Engineer: The target is a bacterial VapC family toxin from a type II toxin-antitoxin system: MLDIDDEARTLAEKIISNKGMPEEFPEDALHIAVAAVNGIEVIITWNIGHLNNPFTRKKIRQIVENQGYACPEICSPDELLEVKK

The starting minibinder is: MSEESRRRTKKFLFILGKMPKEKAERVAKRAEEILKEALKENENGFLKGPKVRLTPSPKDPDEYYITIYVEGDNPDNPENILKLYELILKIVNQ

Computed backbone of the complex, before any changes:
């Protein structure tokens, strides 16, 4: 159930057009969109990179929620373990 | 009795990054094998419904992302999260 579909592509375009994600990282926007439309609660990525910024995460959340989706929590593997401690 | 603390299932998506198609197919096949074995050893049912997907990169058409979807029961138990983390590390470090 995690195929990329038109709904996810539309949300990804909204993330980029509303400046939640730089145009240079369309694949990150797409992964977030796929997760959101499929009800994923947590995204864990080893390439946290430019998403390791609370203002960026907040902006993405606002865009995703404005489109009617719950926004997944985006974290690194280390953050996953530390949240539980 | 709290339903949330006992029956909770959380949906996780792990993103392993982008690689050429042939490598992505090999890694995904091995990941499926590792997840199948983990399901056999999954005594308390923590690991549910694992799926491995190859998704073509819109930016680099000969490259694919590997994503792993997992449902995990009792995610507030730190031992279950550690088991999931170690399982995914095994896949990443293959």

What is the site like?

Analyst: The binder's first strand pairs with the target's edge strand around Val42 and Ile44. Its sheet faces target Glu27 and His31, and its second helix covers target Trp46, Leu80 and Leu81. All structures and outcomes here are computed, not measured.

Engineer: With leucine 16 to asparagine, arginine 53 to asparagine and tyrosine 85 to leucine, does the binder hold on differently?

Analyst: Yes, its predicted hold weakens. Position 16 leaves target Trp46, position 53 trades its salt bridge with target Asp3 for contact with Met1, and position 85 shifts from target Pro77 to Leu80. Any of these could be responsible.

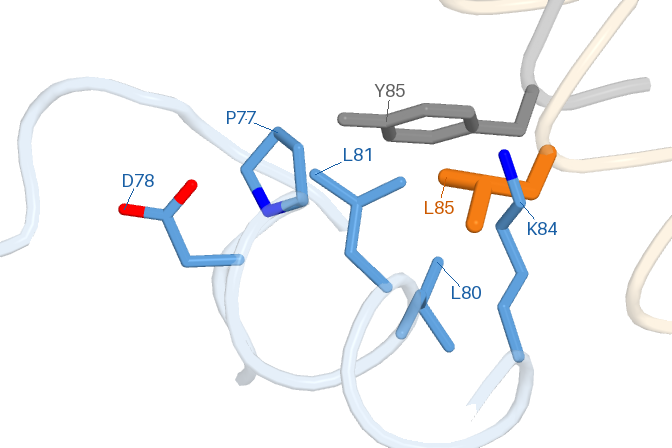
Tyrosine 85 to leucine near target Pro77, Leu80 and Leu81, with the old side chain gray, the new orange and the target blue. These views use one predicted model apiece and draw its polar contacts as dashes; the text follows the consensus of the predictions, so the two can differ.

Engineer: Is proline 75 to glycine with tyrosine 85 to phenylalanine worse than the incumbent, still our starting design?

Analyst: No, it is predicted to be equivalent. Loop position 75 makes no steady contact, and the ring at 85 keeps target Pro77 and Leu81 while adding Leu80.

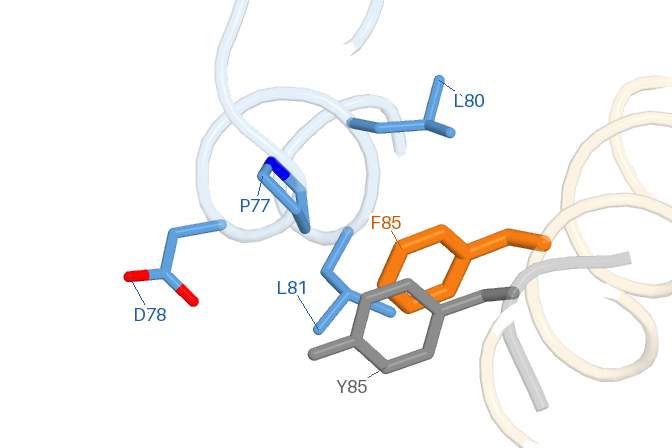
Tyrosine 85 to phenylalanine near target Pro77, Leu80 and Leu81.

Engineer: Which way, if any, do phenylalanine 12 to tyrosine and glycine 72 to valine move binding?

Analyst: Upward, in the prediction, making this the incumbent. Position 12 keeps target Val42 but loses Ile44, Val72 stays off the target, and binder Leu84 now meets target Leu80. The contacts don't clearly explain the gain.

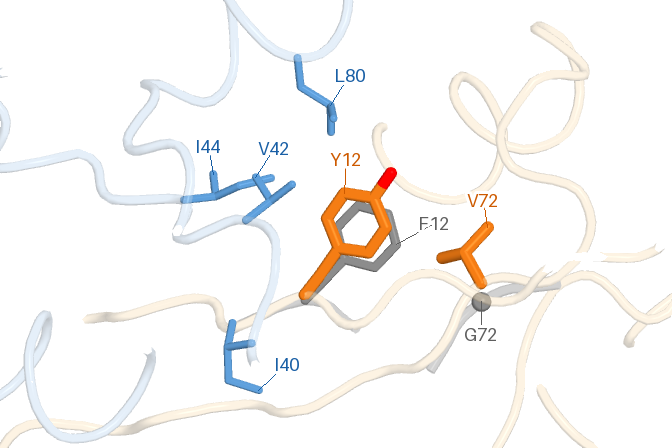
Phenylalanine 12 to tyrosine and glycine 72 to valine, with target Val42, Ile44 and Leu80.

Engineer: Do glutamate 3 to leucine, tyrosine 65 to tryptophan and proline 78 to alanine favour binding?

Analyst: They are predicted to, and all carry forward. On the third strand, Trp65 keeps the hydrogen bond to target Glu27 and the contact with His31, and reaches Asn47. Leu3 makes no steady contact, and Ala78 grazes target Lys84. The larger ring may help, but it isn't tested alone.

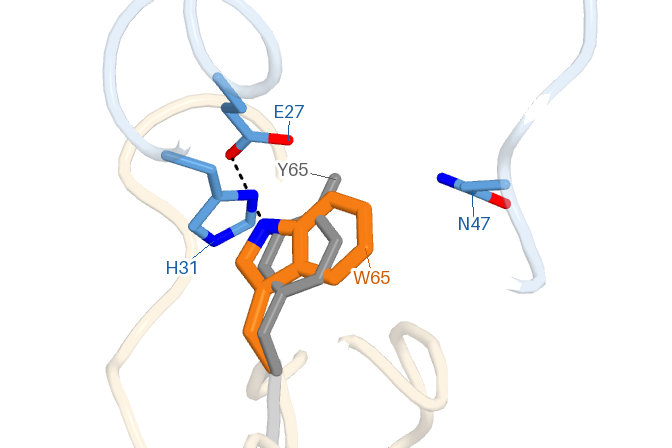
Tyrosine 65 to tryptophan beside target Glu27, His31 and Asn47.

Engineer: Do lysine 11 to arginine and proline 58 to glycine change the hold?

Analyst: Not really, as modelled. Arg11 keeps the strand pairing and adds a salt bridge to target Glu41, while Gly58 swaps packing against target Glu27 for a backbone hydrogen bond. Binder Arg53 loses its salt bridge, so the changes may cancel.

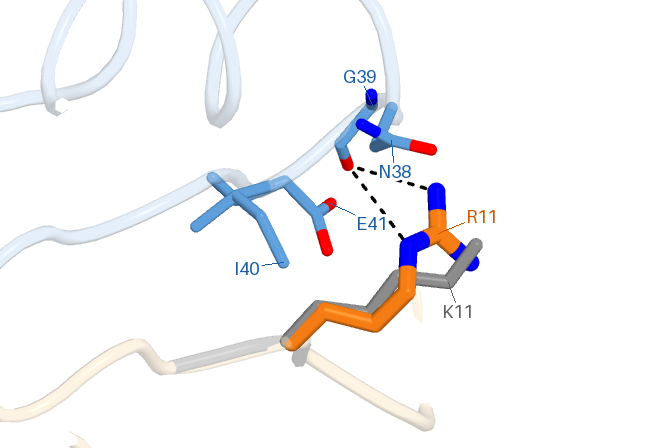
Lysine 11 to arginine near target Gly39, Ile40 and Glu41.

Engineer: Is a mutant with lysine 11 to arginine, alanine 78 to isoleucine and leucine 82 to methionine worse?

Analyst: No, predicted binding is level. Arg11 now hydrogen-bonds to the backbone of target Asn38, and both helix positions remain marginal to the interface.

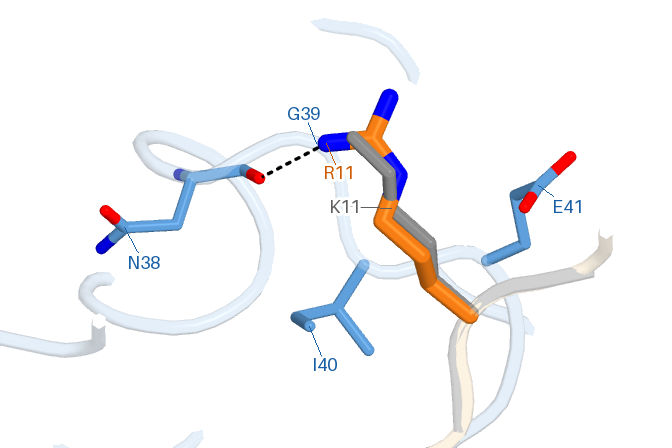
Lysine 11 to arginine near target Asn38, Ile40 and Glu41.

Engineer: Where does tyrosine 85 to phenylalanine alone move binding?

Analyst: It stays put in the prediction. The ring keeps target Leu80 and loses Leu81, and the hydroxyl seems dispensable.

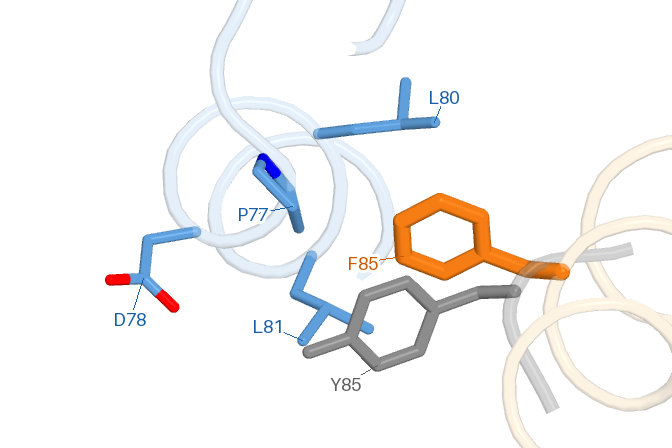
Tyrosine 85 to phenylalanine near target Leu80 and Leu81.

Engineer: Do leucine 13 to lysine, phenylalanine 14 to asparagine and alanine 78 to valine favour or disfavour binding?

Analyst: Neither, the prediction suggests. Lys13 trades packing on target Ile40 for hydrogen bonds to His31, Asn14 hydrogen-bonds to target Trp46, and Val78 rests against target Lys84. Strand pairing survives, and the polar contacts may offset lost nonpolar ones.

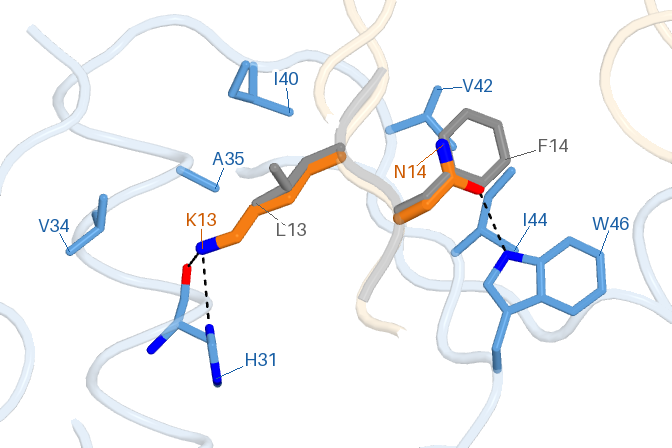
Leucine 13 to lysine and phenylalanine 14 to asparagine, with target His31, Ile40, Ile44 and Trp46.

Engineer: With lysine 11 to tyrosine and valine 92 to isoleucine, is the hold any different?

Analyst: Yes, it is predicted to be far weaker. Both positions keep their contacts, but binder Phe14 and Ile15 lose theirs with target Trp46, and Arg53 loses its salt bridge. Removing a positive charge near target Glu41 may matter.

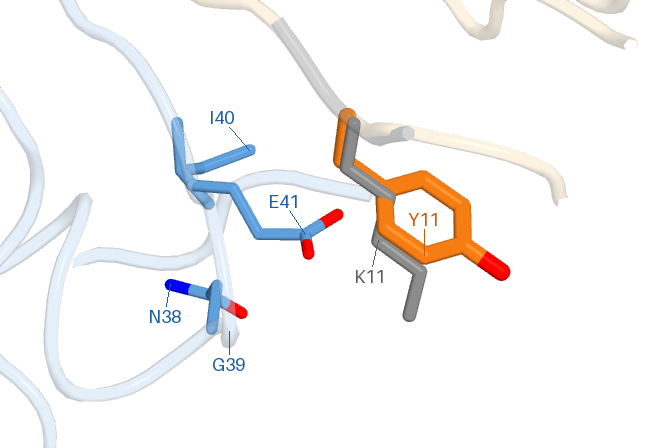
Lysine 11 to tyrosine near target Ile40 and Glu41.

Engineer: Is lysine 51 to arginine worse than the incumbent?

Analyst: No, it computes as equivalent, although this second-strand residue goes from brushing target Met1 to packing against it.

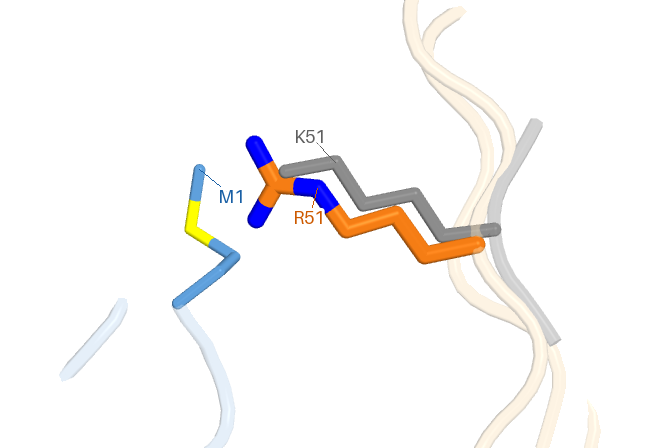
Lysine 51 to arginine beside target Met1.

Engineer: In what direction does tyrosine 12 to tryptophan move binding?

Analyst: Downward, as predicted. Trp12 adds target Ile44 to Val42 and Leu80, but neighbouring Lys11 loses a hydrogen bond to target Glu41. The bulkier ring may disturb the paired strands.

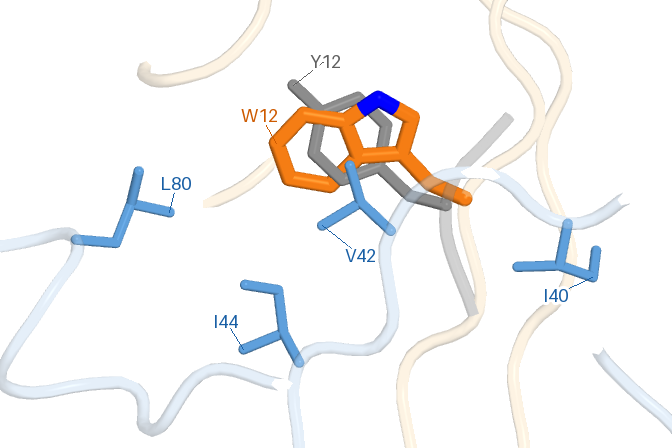
Tyrosine 12 to tryptophan near target Val42, Ile44 and Leu80.

Engineer: Do lysine 11 to tyrosine and lysine 51 to methionine favour binding?

Analyst: They strongly disfavour it in the prediction. Tyr11 keeps the old contacts, and Met51 loses only a faint touch on target Met1. That explains little, but Tyr11 is common to both steep drops, which points to it.

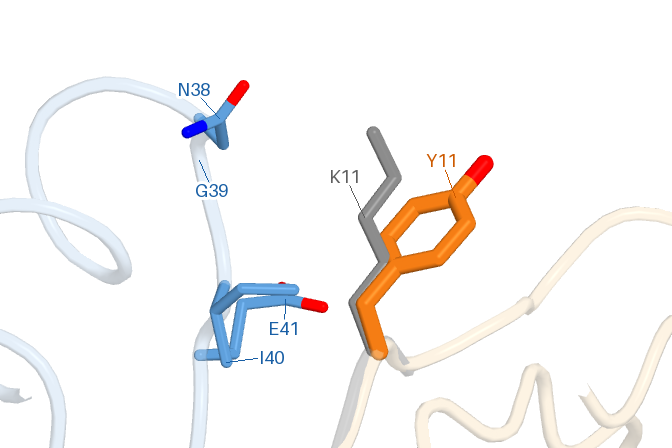
Lysine 11 to tyrosine near target Ile40 and Glu41.

Engineer: If we swap in phenylalanine 14 to proline and tyrosine 85 to isoleucine, does the hold change?

Analyst: Not really; it is modelled as before. Pro14 keeps only target Ile44, losing Trp46 and Leu80, while Ile85 covers target Pro77, Leu80 and Leu81. Neither position seems to need a ring.

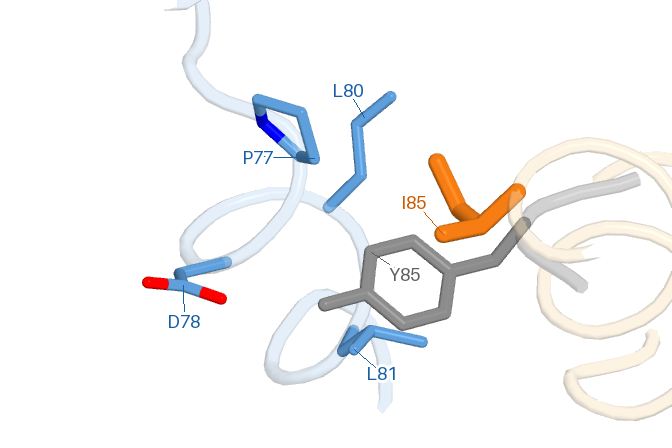
Tyrosine 85 to isoleucine near target Pro77, Leu80 and Leu81.

Engineer: Is threonine 67 to tyrosine worse than the incumbent?

Analyst: No, it is predicted to bind better and takes over. On the third strand, threonine hardly reaches target His31. Tyrosine hydrogen-bonds to it and packs against it, Leu2 and Val34. The ring probably fills space left empty, outweighing a few contacts lost elsewhere.

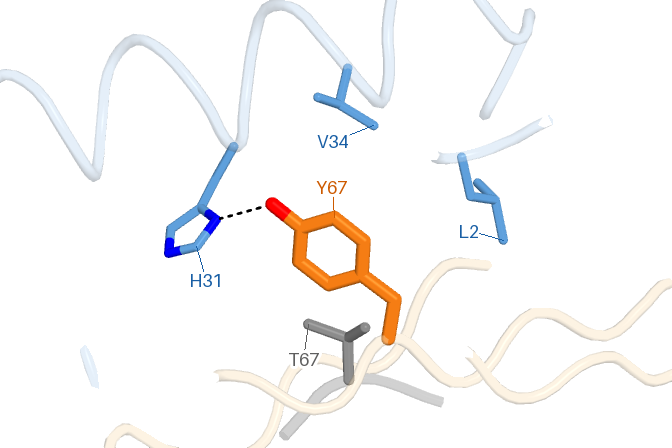
Threonine 67 to tyrosine among target Leu2, His31 and Val34.

Engineer: Which way do lysine 11 to valine and leucine 84 to isoleucine take binding?

Analyst: Downward, by prediction. Val11 preserves the strand pairing but has no charge, and Ile84 pulls back from target Leu80. Binder Tyr67 also loses target Val34. Either mutation could contribute.

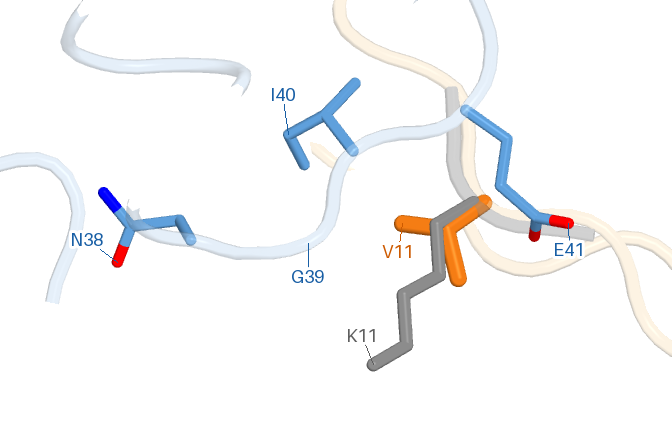
Lysine 11 to valine near target Ile40 and Glu41.

Engineer: Do tyrosine 69 to histidine and tyrosine 85 to phenylalanine favour or disfavour binding?

Analyst: They disfavour it, as computed. His69 keeps target Ile40 but loses Met1 and Leu2, and Phe85 drops a hydrogen bond the incumbent makes to target Asp78. Earlier tolerance of Phe85 casts suspicion on His69, though the background has changed.

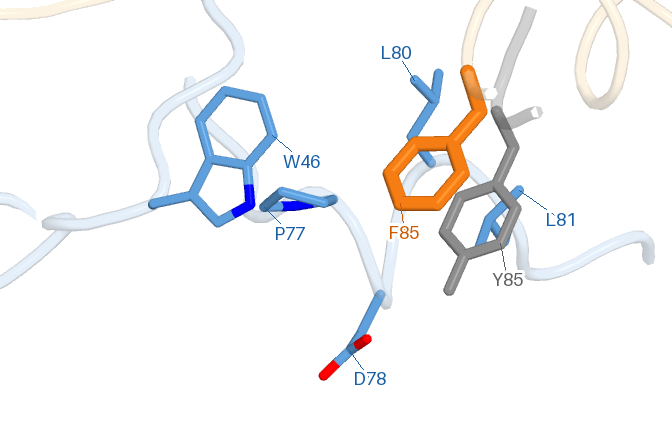
Tyrosine 85 to phenylalanine near target Pro77, Asp78 and Leu81.

Engineer: With leucine 13 to asparagine, lysine 59 to tyrosine and tyrosine 85 to histidine, does it hold differently?

Analyst: Yes, it is expected to hold less well. Asn13 loses target Leu2. Tyr59 gains target Leu30 but gives up a hydrogen bond to Glu24's backbone, and His85 loses the one to target Asp78. Their effects can't be separated.

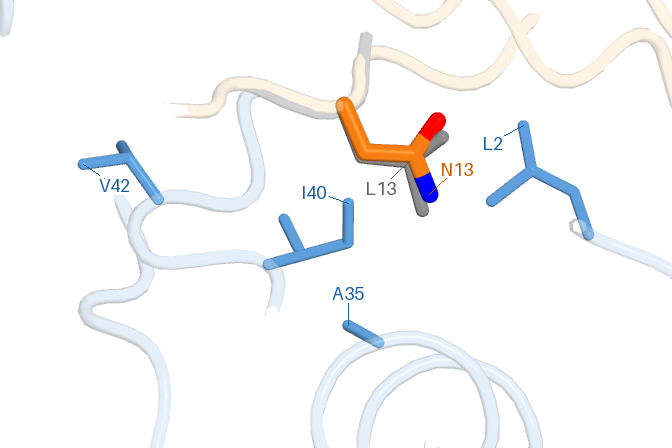
Leucine 13 to asparagine near target Leu2, Ile40 and Val42.

Engineer: Is lysine 51 to arginine worse on this incumbent?

Analyst: No, again equivalent in the prediction. This time contact with target Met1 loosens, suggesting that it matters little.

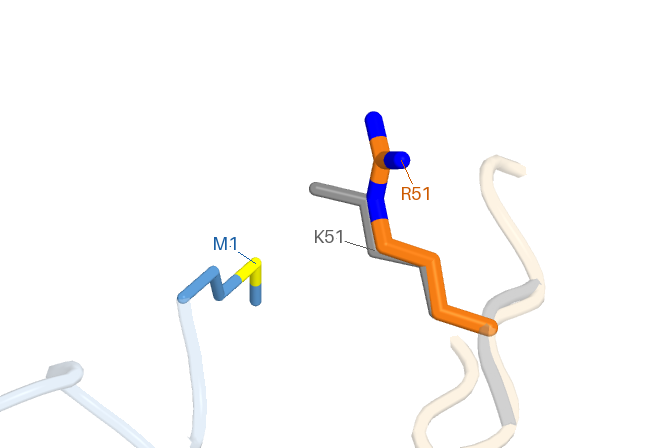
Lysine 51 to arginine beside target Met1.

Engineer: Which design comes out best?

Analyst: The one carrying Leu3, Tyr12, Trp65, Tyr67, Val72 and Ala78. It is predicted to bind far better than the start, with a confidently modelled interface: MSLESRRRTKKYLFILGKMPKEKAERVAKRAEEILKEALKENENGFLKGPKVRLTPSPKDPDEYWIYIYVEVDNPDNAENILKLYELILKIVNQ

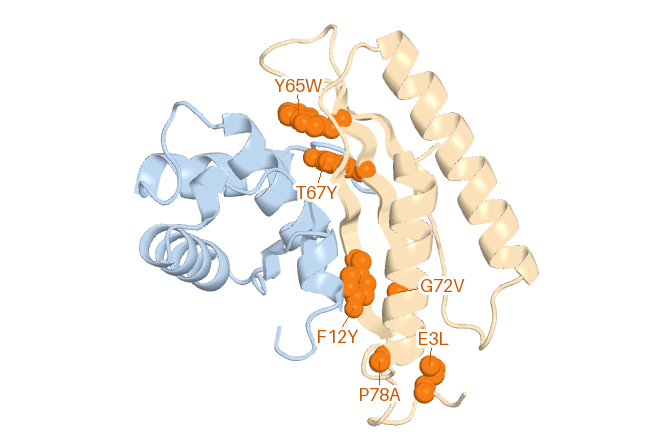
The final complex, with the target pale blue, the binder pale orange and changed side chains as orange spheres.

Engineer: So what does this target want?

Analyst: The predictions favour a binder strand, residues 11 to 15, paired with the target's backbone from Glu41 to Ile44. Position 11 seems to want lysine or arginine, since every mutant with tyrosine or valine there fares worse. At 12, tyrosine suits the surface of target Val42, Ile44 and Leu80, while tryptophan is best avoided.

Across the sheet, they favour aromatics. The clearest case is Tyr67 against target Leu2, His31 and Val34. Trp65 over target Glu27 and His31, and Tyr69 over target Met1, Leu2 and Ile40, have less direct support. Binder Lys18, Ser57 and Lys59 supply polar partners around target Glu27.

The best design's second helix lays largely nonpolar side chains at 81, 84, 85, 88 and 92 over target Ile44, Trp46, Leu80 and Leu81. Position 85 accepts phenylalanine or isoleucine in some backgrounds, and positions 14, 51 and 78 look tolerant. Extra contacts alone don't ensure a predicted gain, especially when they come at the expense of hydrogen bonds along the paired strands.